# Designing a minibinder against Cordyceps peptidase S51

The surface covered on this target, peptidase S51 from Cordyceps, consists of largely hydrophobic strands bordered by loops and helices. All structures and outcomes here are predictions, and none has been measured.

Target sequence: MPSTRWLGTKEWITRSLARFGAFSSISLGFSGPDFGLGNADVVAIPGGNTFRLLHHLREHDLLRALRVFLDQGGRIYGGSAGALVLGASIAIADSSVGGQDDNIVGDLLVDMQGLDALRGCVAYPHFEQGVDRFEGHCHRWSQEHGVTVIGIPETCGVQFDPSGCALNAGPSPAYVFTSDGRRTV

Starting binder, 92 residues: MSMFEKIAEALLNGARVVILADAKEAAKEQFNLTDEEYEEYEKQMEEEFEKSKDKKMNLSQFLFLQALKPILEKLDEKGIPYDVDPRGLDDE

In silico complex, binder last:
């Protein structure tokens, strides 16, 4: 049932609706002006190449649409590249400056500003505490650009509520880098 | 908790979820694949896609739905209804 059925999900969904009064939905991918955001409670932005992801978001005018969605009380989950694009800038991710992604879109993406939904912070996912290249890159980036960098291990989630508070969703700490040094949250 | 576990949790609570992703990159994250592992995964999925008789979707949509498979299986186990709109990421 599970593996075969999910290739033909319309049939499963029709049968399941007969069992429940409420209806949950998933909308997938980037689709024209009708992205489904008007009817969504949650937007999830998984990983991938960070530069290609931001390029797609700009090409579809989704940064503006996502800002409206947040302002209306929507919730956004971002993971890996999705976390980077929620921050102030994705430039920290560039492999040419010590990040983990190649800029495979080149000159098609000039403005590295993300959604900036993390109160001016820059996210650095896949952070490993005690690994010199990650610690050093986050520290130097924070000092050189005058921004707060949040290193987020794979075992950690960080939530930003409407008041702007960063909340640790555990189980591991996240690591905040400022010009004053590193702290945990 | 992975991104897809958070999506599953939201869906189990009756949330309407929109996923904005490149299908190939979403699969790499979901299954924690290196570039080399992804190339083998993609070749496998292309073979499965060509064997499929369901022509309602393109390859990119098929790849993305494969990455969602563990979530959809859990929803099926719990009897939670969902609607998947596989409108294409890109028609590549």
């Amino acid at each position: 049932m599970p593996s075969t059925r999910w290739l033909g999900t319309k049939e499963w969904i029709t049968r399941s609706l007969a069992r429940f009064g409420a209806f949950s939905s998933i909308s997938l991918g980037f689709s024209g002006p009708d992205f489904g955001l008007g009817n969504a409670d949650v937007v999830a932005i998984p990983g991938g190449n960070t530069f290609r992801l931001l390029h797609h978001l700009r090409e579809h005018d989704l940064l503006r649409a996502l800002r409206v969605f947040l302002d209306q009380g929507g919730r956004i989950y971002g993971g890996s590249a999705g976390a980077l694009v929620l921050g102030a800038s994705i430039a920290i991710a560039d492999s040419s400056v010590g990040g983990q992604d190649d800029n495979i879109v080149g000159d098609l993406l000039v403005d590295m500003q993300g959604l900036d939904a993390l109160r001016g912070c820059v996210a650095y996912p896949h952070f490993e505490q005690g690994v010199d290249r990650f610690e050093g890159h986050c520290h130097r980036w924070s000092q050189e650009h005058g921004v707060t960098v949040i290193g987020i291990p794979e075992t950690c989630g960080v939530q930003f509520d409407p008041s702007g508070c960063a909340l640790n969703a555990g189980p591991s700490p996240a690591y905040v880098f400022t010009s004053d040094g590193r702290r945990t949250v | 908790m992975s991104m897809f576990e958070k999506i599953a949790e939201a869906l189990l609570n009756g949330a309407r979820v929109v996923i904005l992703a490149d299908a190939k990159e979403a699969a790499k994250e979901q299954f924690n694949l290196t570039d080399e592992e992804y190339e083998e995964y993609e070749k496998q999925m292309e073979e499965e896609f060509e064997k499929s008789k369901d022509k309602k979707m393109n390859l990119s949509q098929f790849l993305f739905l494969q990455a969602l498979k563990p979530i959809l299986e859990k929803l099926d186990e719990k009897g939670i209804p969902y609607d998947v709109d596989p409108r294409g990421l890109d028609d590549e």

The binder's first strand, R16 to L20, pairs with two target segments, S25 to G29 and D41 to A44. Its second strand also pairs with the target, and its helices add side-chain contacts. Each trial changes the baseline, meaning the best design so far.

## Trial 1

Following L20W+K69V+D83Q, the target is predicted to be bound less well than by the baseline. Binder L20 sits among target F30, V43, L62 and L66, D83 pairs with target S24 and I26, and K69 has no lasting contact. The variant cannot be placed reliably. Tryptophan may crowd the pocket, but its effect is not isolated.

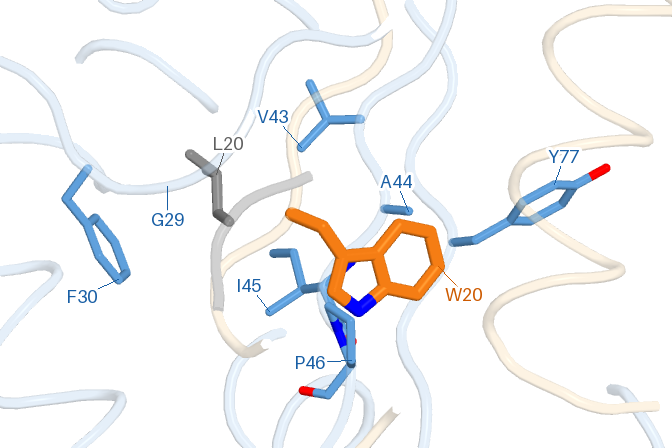
L20W overlaid on the earlier pose near target F30, V43 and A44, with the old side chain gray, the new one orange and target residues blue. Only one of the repeated predictions is pictured each time, with dashes for its possible hydrogen bonds; the discussion ignores those that don't recur across predictions.

## Trial 2

Introducing A10L+R16Y+D83K sharply lowers predicted affinity. Binder R16 forms a salt bridge with target D41 and a hydrogen bond to the target's N39 backbone. Tyrosine cannot supply that charge, though reversing the charge at 83 or enlarging A10 beside target V42 could also matter. No dependable pose emerges.

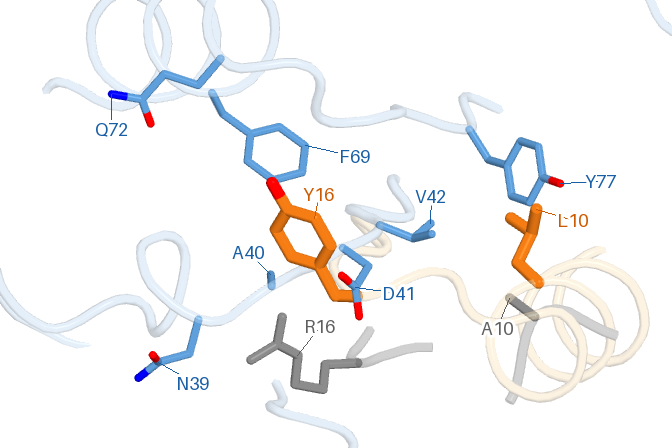
R16Y and A10L overlaid on the earlier pose near target N39, D41 and V42.

## Trial 3

The set L20I+D22E+Q66K outperforms the baseline in predicted binding and is carried forward. The pose shifts, and the longer E22 keeps the salt bridge to target R52 while also lying against that side chain, a plausible source of the gain. Binder I20 retains target F30 and V43 but loses L62 and L66, and K66 has no stable contact.

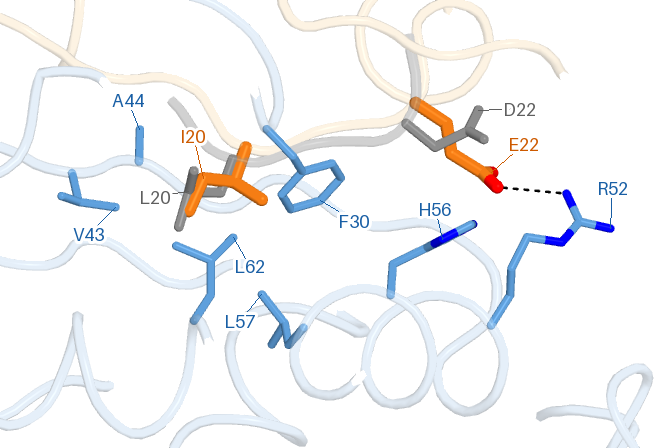
L20I and D22E near target F30, V43 and R52.

## Trial 4

The predicted effect of A15Y+R16N+R87T on binding is a large reduction. Binder A15 and R87 only brush the target, whereas R16 is closely engaged. Asparagine is short and neutral, a poor partner for target D41, but without a reliable pose that explanation is tentative.

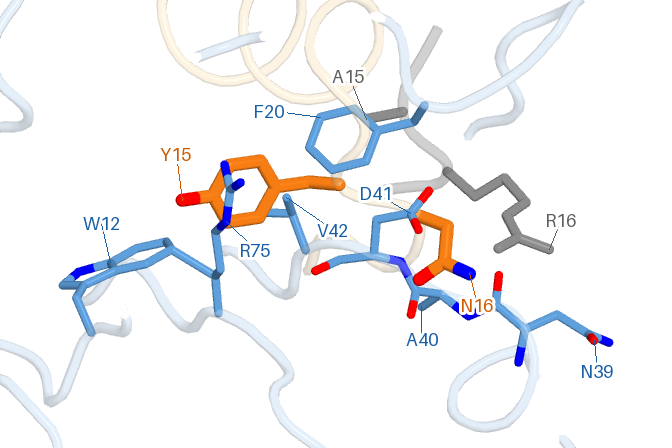
R16N and A15Y overlaid on the earlier pose near target N39, D41 and V42.

## Trial 5

Following G14Y+R16E+F64L, the target is expected to be bound far more weakly. Glutamate at 16 would face the like charge of target D41. The other changes add bulk to a binder loop near target S24 and shrink a side chain resting on target L28. The model settles on no trustworthy arrangement.

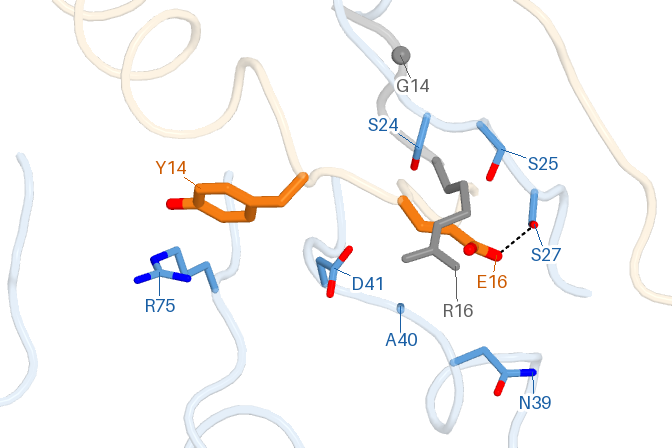
R16E and G14Y near target S24, N39 and D41.

## Trial 6

Introducing A15E+I20L+G88N lowers computed affinity. In a shifted pose, binder E15 meets target D41 and forms a salt bridge with R75. Binder L20 trades target F30 for L66, and N88 loses glycine's light contact with target L28 to S31. The new ion pair apparently does not offset the costs.

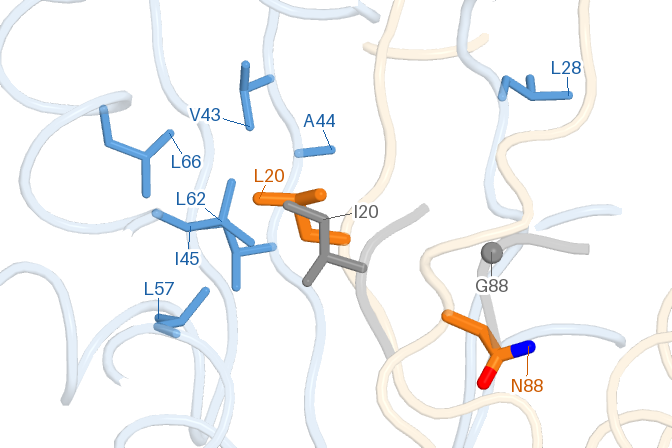
I20L and G88N near target L28, V43 and L66.

## Trial 7

The set I20L+E25D+F64K is predicted to outperform the baseline and replaces it. This time binder L20 keeps target F30 and V43 while adding I45 and L66. Binder K64 lies against target L28 and hydrogen-bonds to its backbone, which phenylalanine's ring cannot do, while the shorter D25 keeps target G48 but loses G47.

As the pose shifts, binder A15 pairs with the backbone of target S25, and binder E22 hydrogen-bonds to target H56. No single change can take the credit.

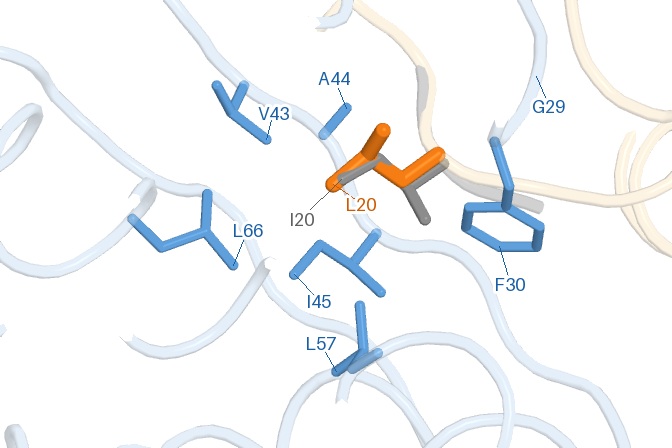
I20L near target F30, V43, I45 and L66.

## Trial 8

The computed effect of K64I+L68V+G88T on binding is a large reduction. The pose shifts, and binder residues 64 and 88 lose their hydrogen bonds to target L28 and S31, respectively. The shorter V68 keeps target I26 but loses L28, as does binder I19. Poorer coverage of that leucine may explain much of the drop.

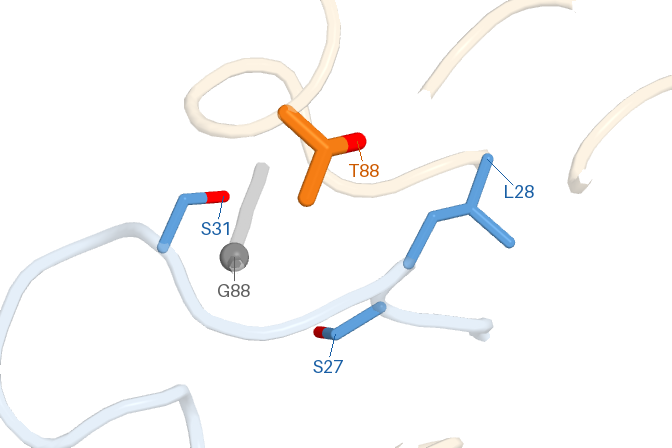
G88T near target S27, L28 and S31, with the old binder overlaid on the new pose.

## Trial 9

Following A15E alone, the target is predicted to be bound less well. Glutamate again bridges to target R75, but the backbone pairing with target S25 disappears, and binder R16 loses some contact with target D41. A carboxylate beside that acidic residue probably costs more than the salt bridge returns.

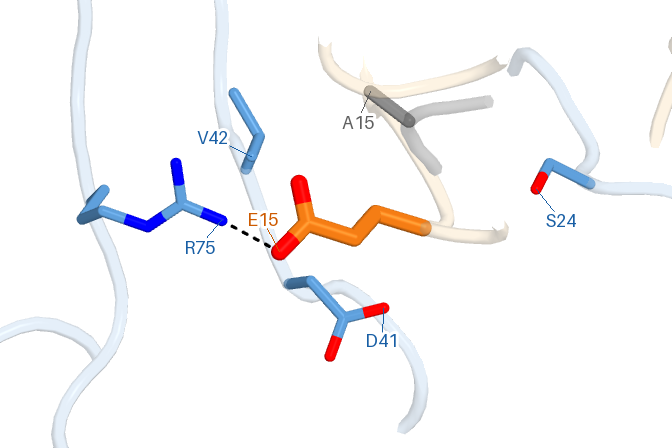
A15E near target D41 and R75, with the old binder overlaid on the new pose.

## Trial 10

Introducing I80V raises predicted affinity, giving a new baseline. Either side chain merely grazes target S24, so direct contact does not explain the gain. The pose shifts, bringing binder A15 against target F20, binder P81 against target F23, and the backbone of binder D90 into a hydrogen bond with target S31. The smaller residue may let the binder seat better.

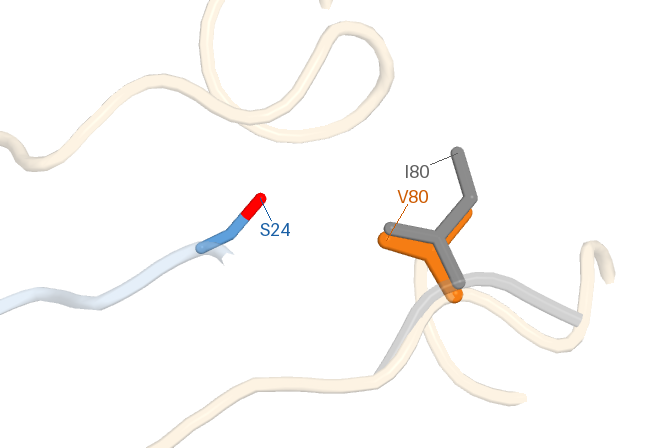
I80V beside target S24.

## Trial 11

The change A15E underperforms this baseline in predicted binding. Glutamate reaches target D41 and R75 at the expense of alanine's contacts with target F20 and S25. Binder F4, A26 and P81 also lose contacts, although V18 gains one. A small, uncharged residue seems better suited here.

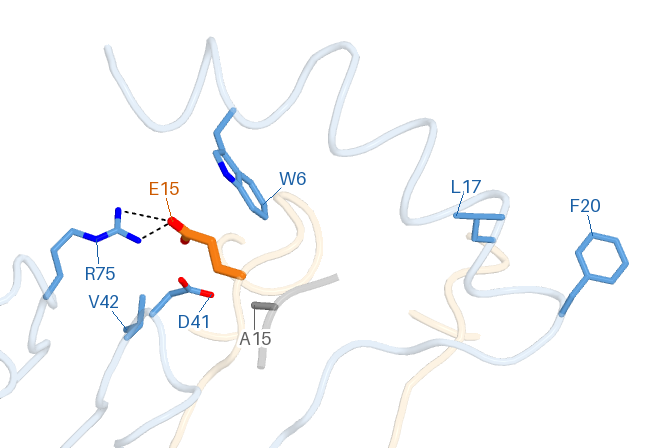
A15E near target F20, D41 and R75.

## Trial 12

The expected effect of A15E+A21G+K78A on binding is a large reduction. Binder E15 makes the same exchange as before, and residue 78 has no lasting contact in either form. Binder G21 loses alanine's contact with target P46 and its backbone pairing with target G29. In the shifted pose, binder E22 also loses its salt bridge to target R52, perhaps because glycine loosens the loop.

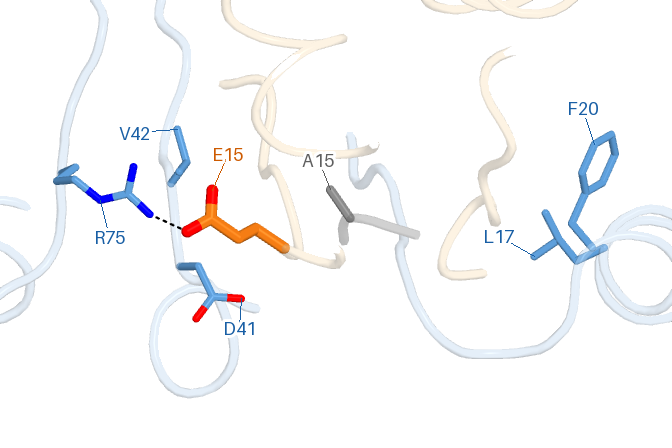
A15E near target L17, F20, D41 and R75.

## Trial 13

Following M3L+K6L+A21G, the target is predicted to be bound much less well. In the binder's first helix, L3 exchanges target G78 for A44, while L6 loses target T9, I13 and lysine's hydrogen bond to Y77. Glycine at 21 again comes with the loss of the bonds to target G29 and R52, which casts suspicion on it without isolating it.

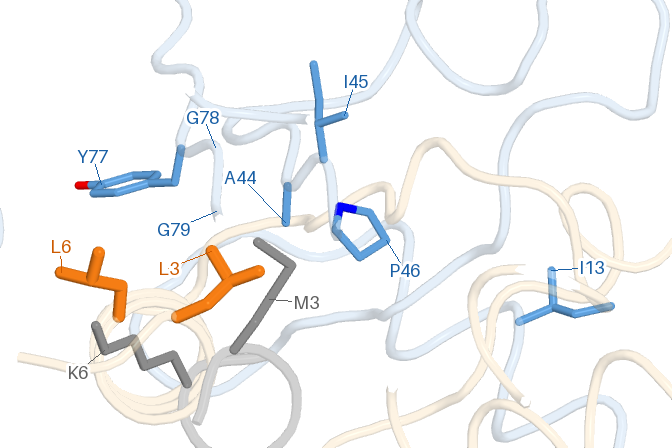
M3L and K6L near target I13, P46, Y77 and G78.

## Trial 14

Introducing I19V leaves predicted affinity about the same, and the baseline stays. Valine, also branched and hydrophobic, preserves the contacts with target I26, L28 and P46 and the backbone pairing with S27 and G29. Binder I71 and V84 lose touch with target I26, at little apparent cost.

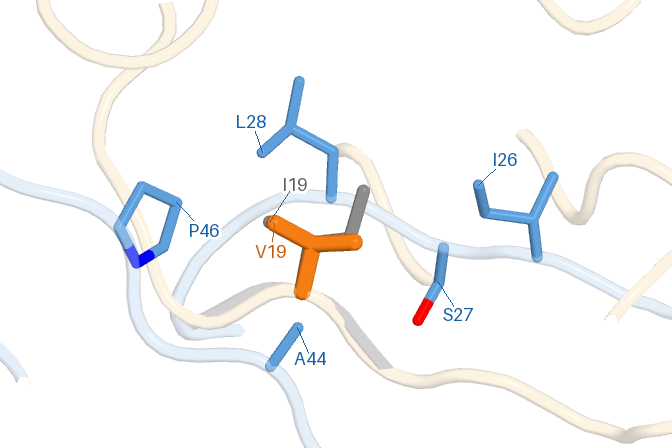
I19V near target I26, L28 and P46.

## Trial 15

The set E9Q+R16Q+K64L falls far below the baseline in predicted binding. Binder E9 lies only lightly against the target, and leucine could in principle still cover target L28. Glutamine at 16 can hydrogen-bond but cannot form the salt bridge to target D41, making it a likely culprit, though no credible pose is available to check.

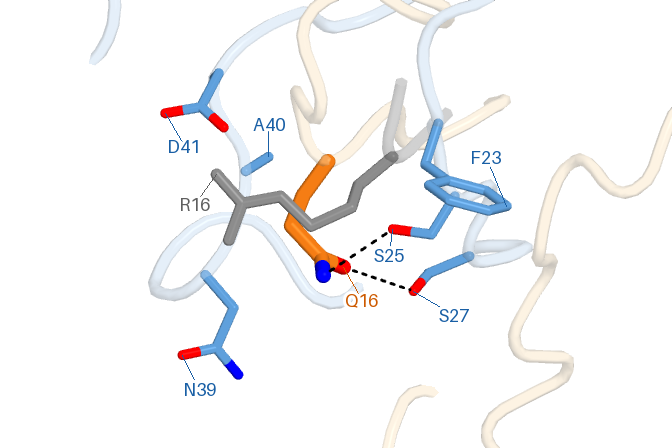
R16Q near target N39, A40 and D41.

## Trial 16

The modelled effect of R16K+V17R+D83E on binding is a large reduction, and the placement is uncertain. Lysine keeps the charge at 16 but lacks arginine's branched hydrogen-bonding group. Binder V17 and D83 both pair with the target's S24 to S27 strand, which longer, charged replacements might disturb. Whether lysine alone would serve remains open.

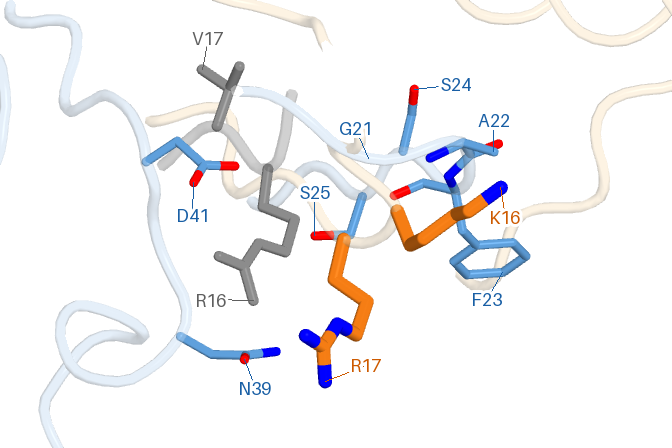
R16K and V17R overlaid on the earlier pose near target S24, S25, N39 and D41.

## Trial 17

Following I19A+D25G+Y82I, the target is expected to be bound far less well, with no convincing pose. Alanine removes most of the side chain lying among target I26, L28 and P46. Glycine may destabilize the binder helix beside target G48, and isoleucine replaces a ring resting on target S24. Any of these could contribute.

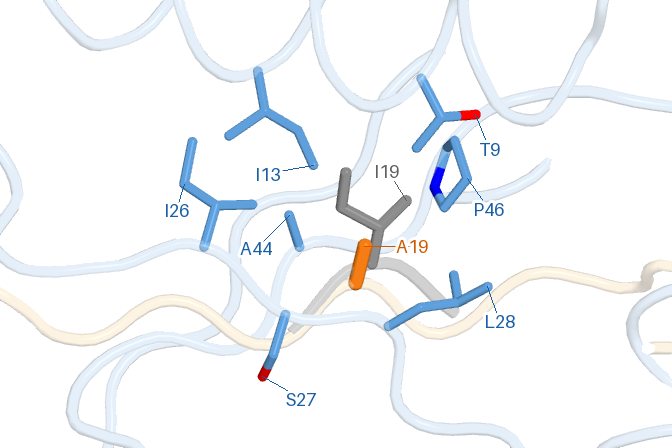
I19A near target I26, L28 and P46.

## What this target wants from a binder

The best design comes from trial 10 and is predicted to bind far better than the start, with a confidently modelled interface. It carries D22E+E25D+F64K+Q66K+I80V, with leucine restored at 20.

Final sequence: MSMFEKIAEALLNGARVVILAEAKDAAKEQFNLTDEEYEEYEKQMEEEFEKSKDKKMNLSQFLKLKALKPILEKLDEKGVPYDVDPRGLDDE

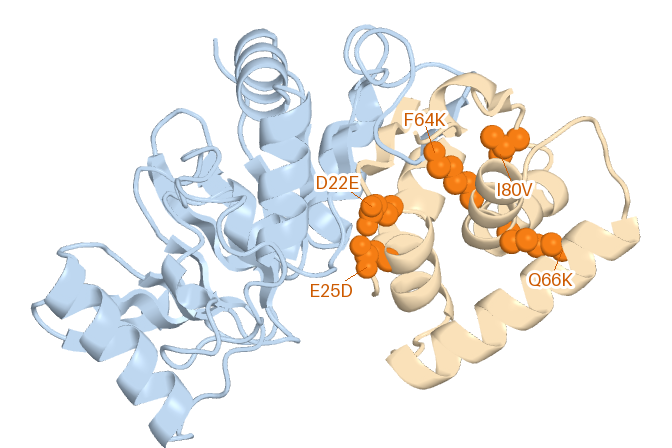
The final complex, with the target pale blue, the binder pale orange and side chains that differ from the start as orange spheres.

The predictions favor preserving the backbone pairing of binder residues 15 to 21 and 81 to 85. Position 19 suits isoleucine or valine against target I26, L28 and P46, and position 20 suits leucine or isoleucine against target F30 and V43. Binder K64 and L68 cover target L28, while M3 and K6 meet target Y77.

They also favor arginine at 16 facing target D41, glutamate at 22 facing target R52 and H56, alanine at 15 and 21, and valine at 80.

The clearest change to avoid is glutamate at 15, which lowers predicted binding by itself despite its new salt bridge. Replacing R16 or D83, putting glycine at 21, and shortening L68 also look unfavorable, although these are tested only alongside other changes.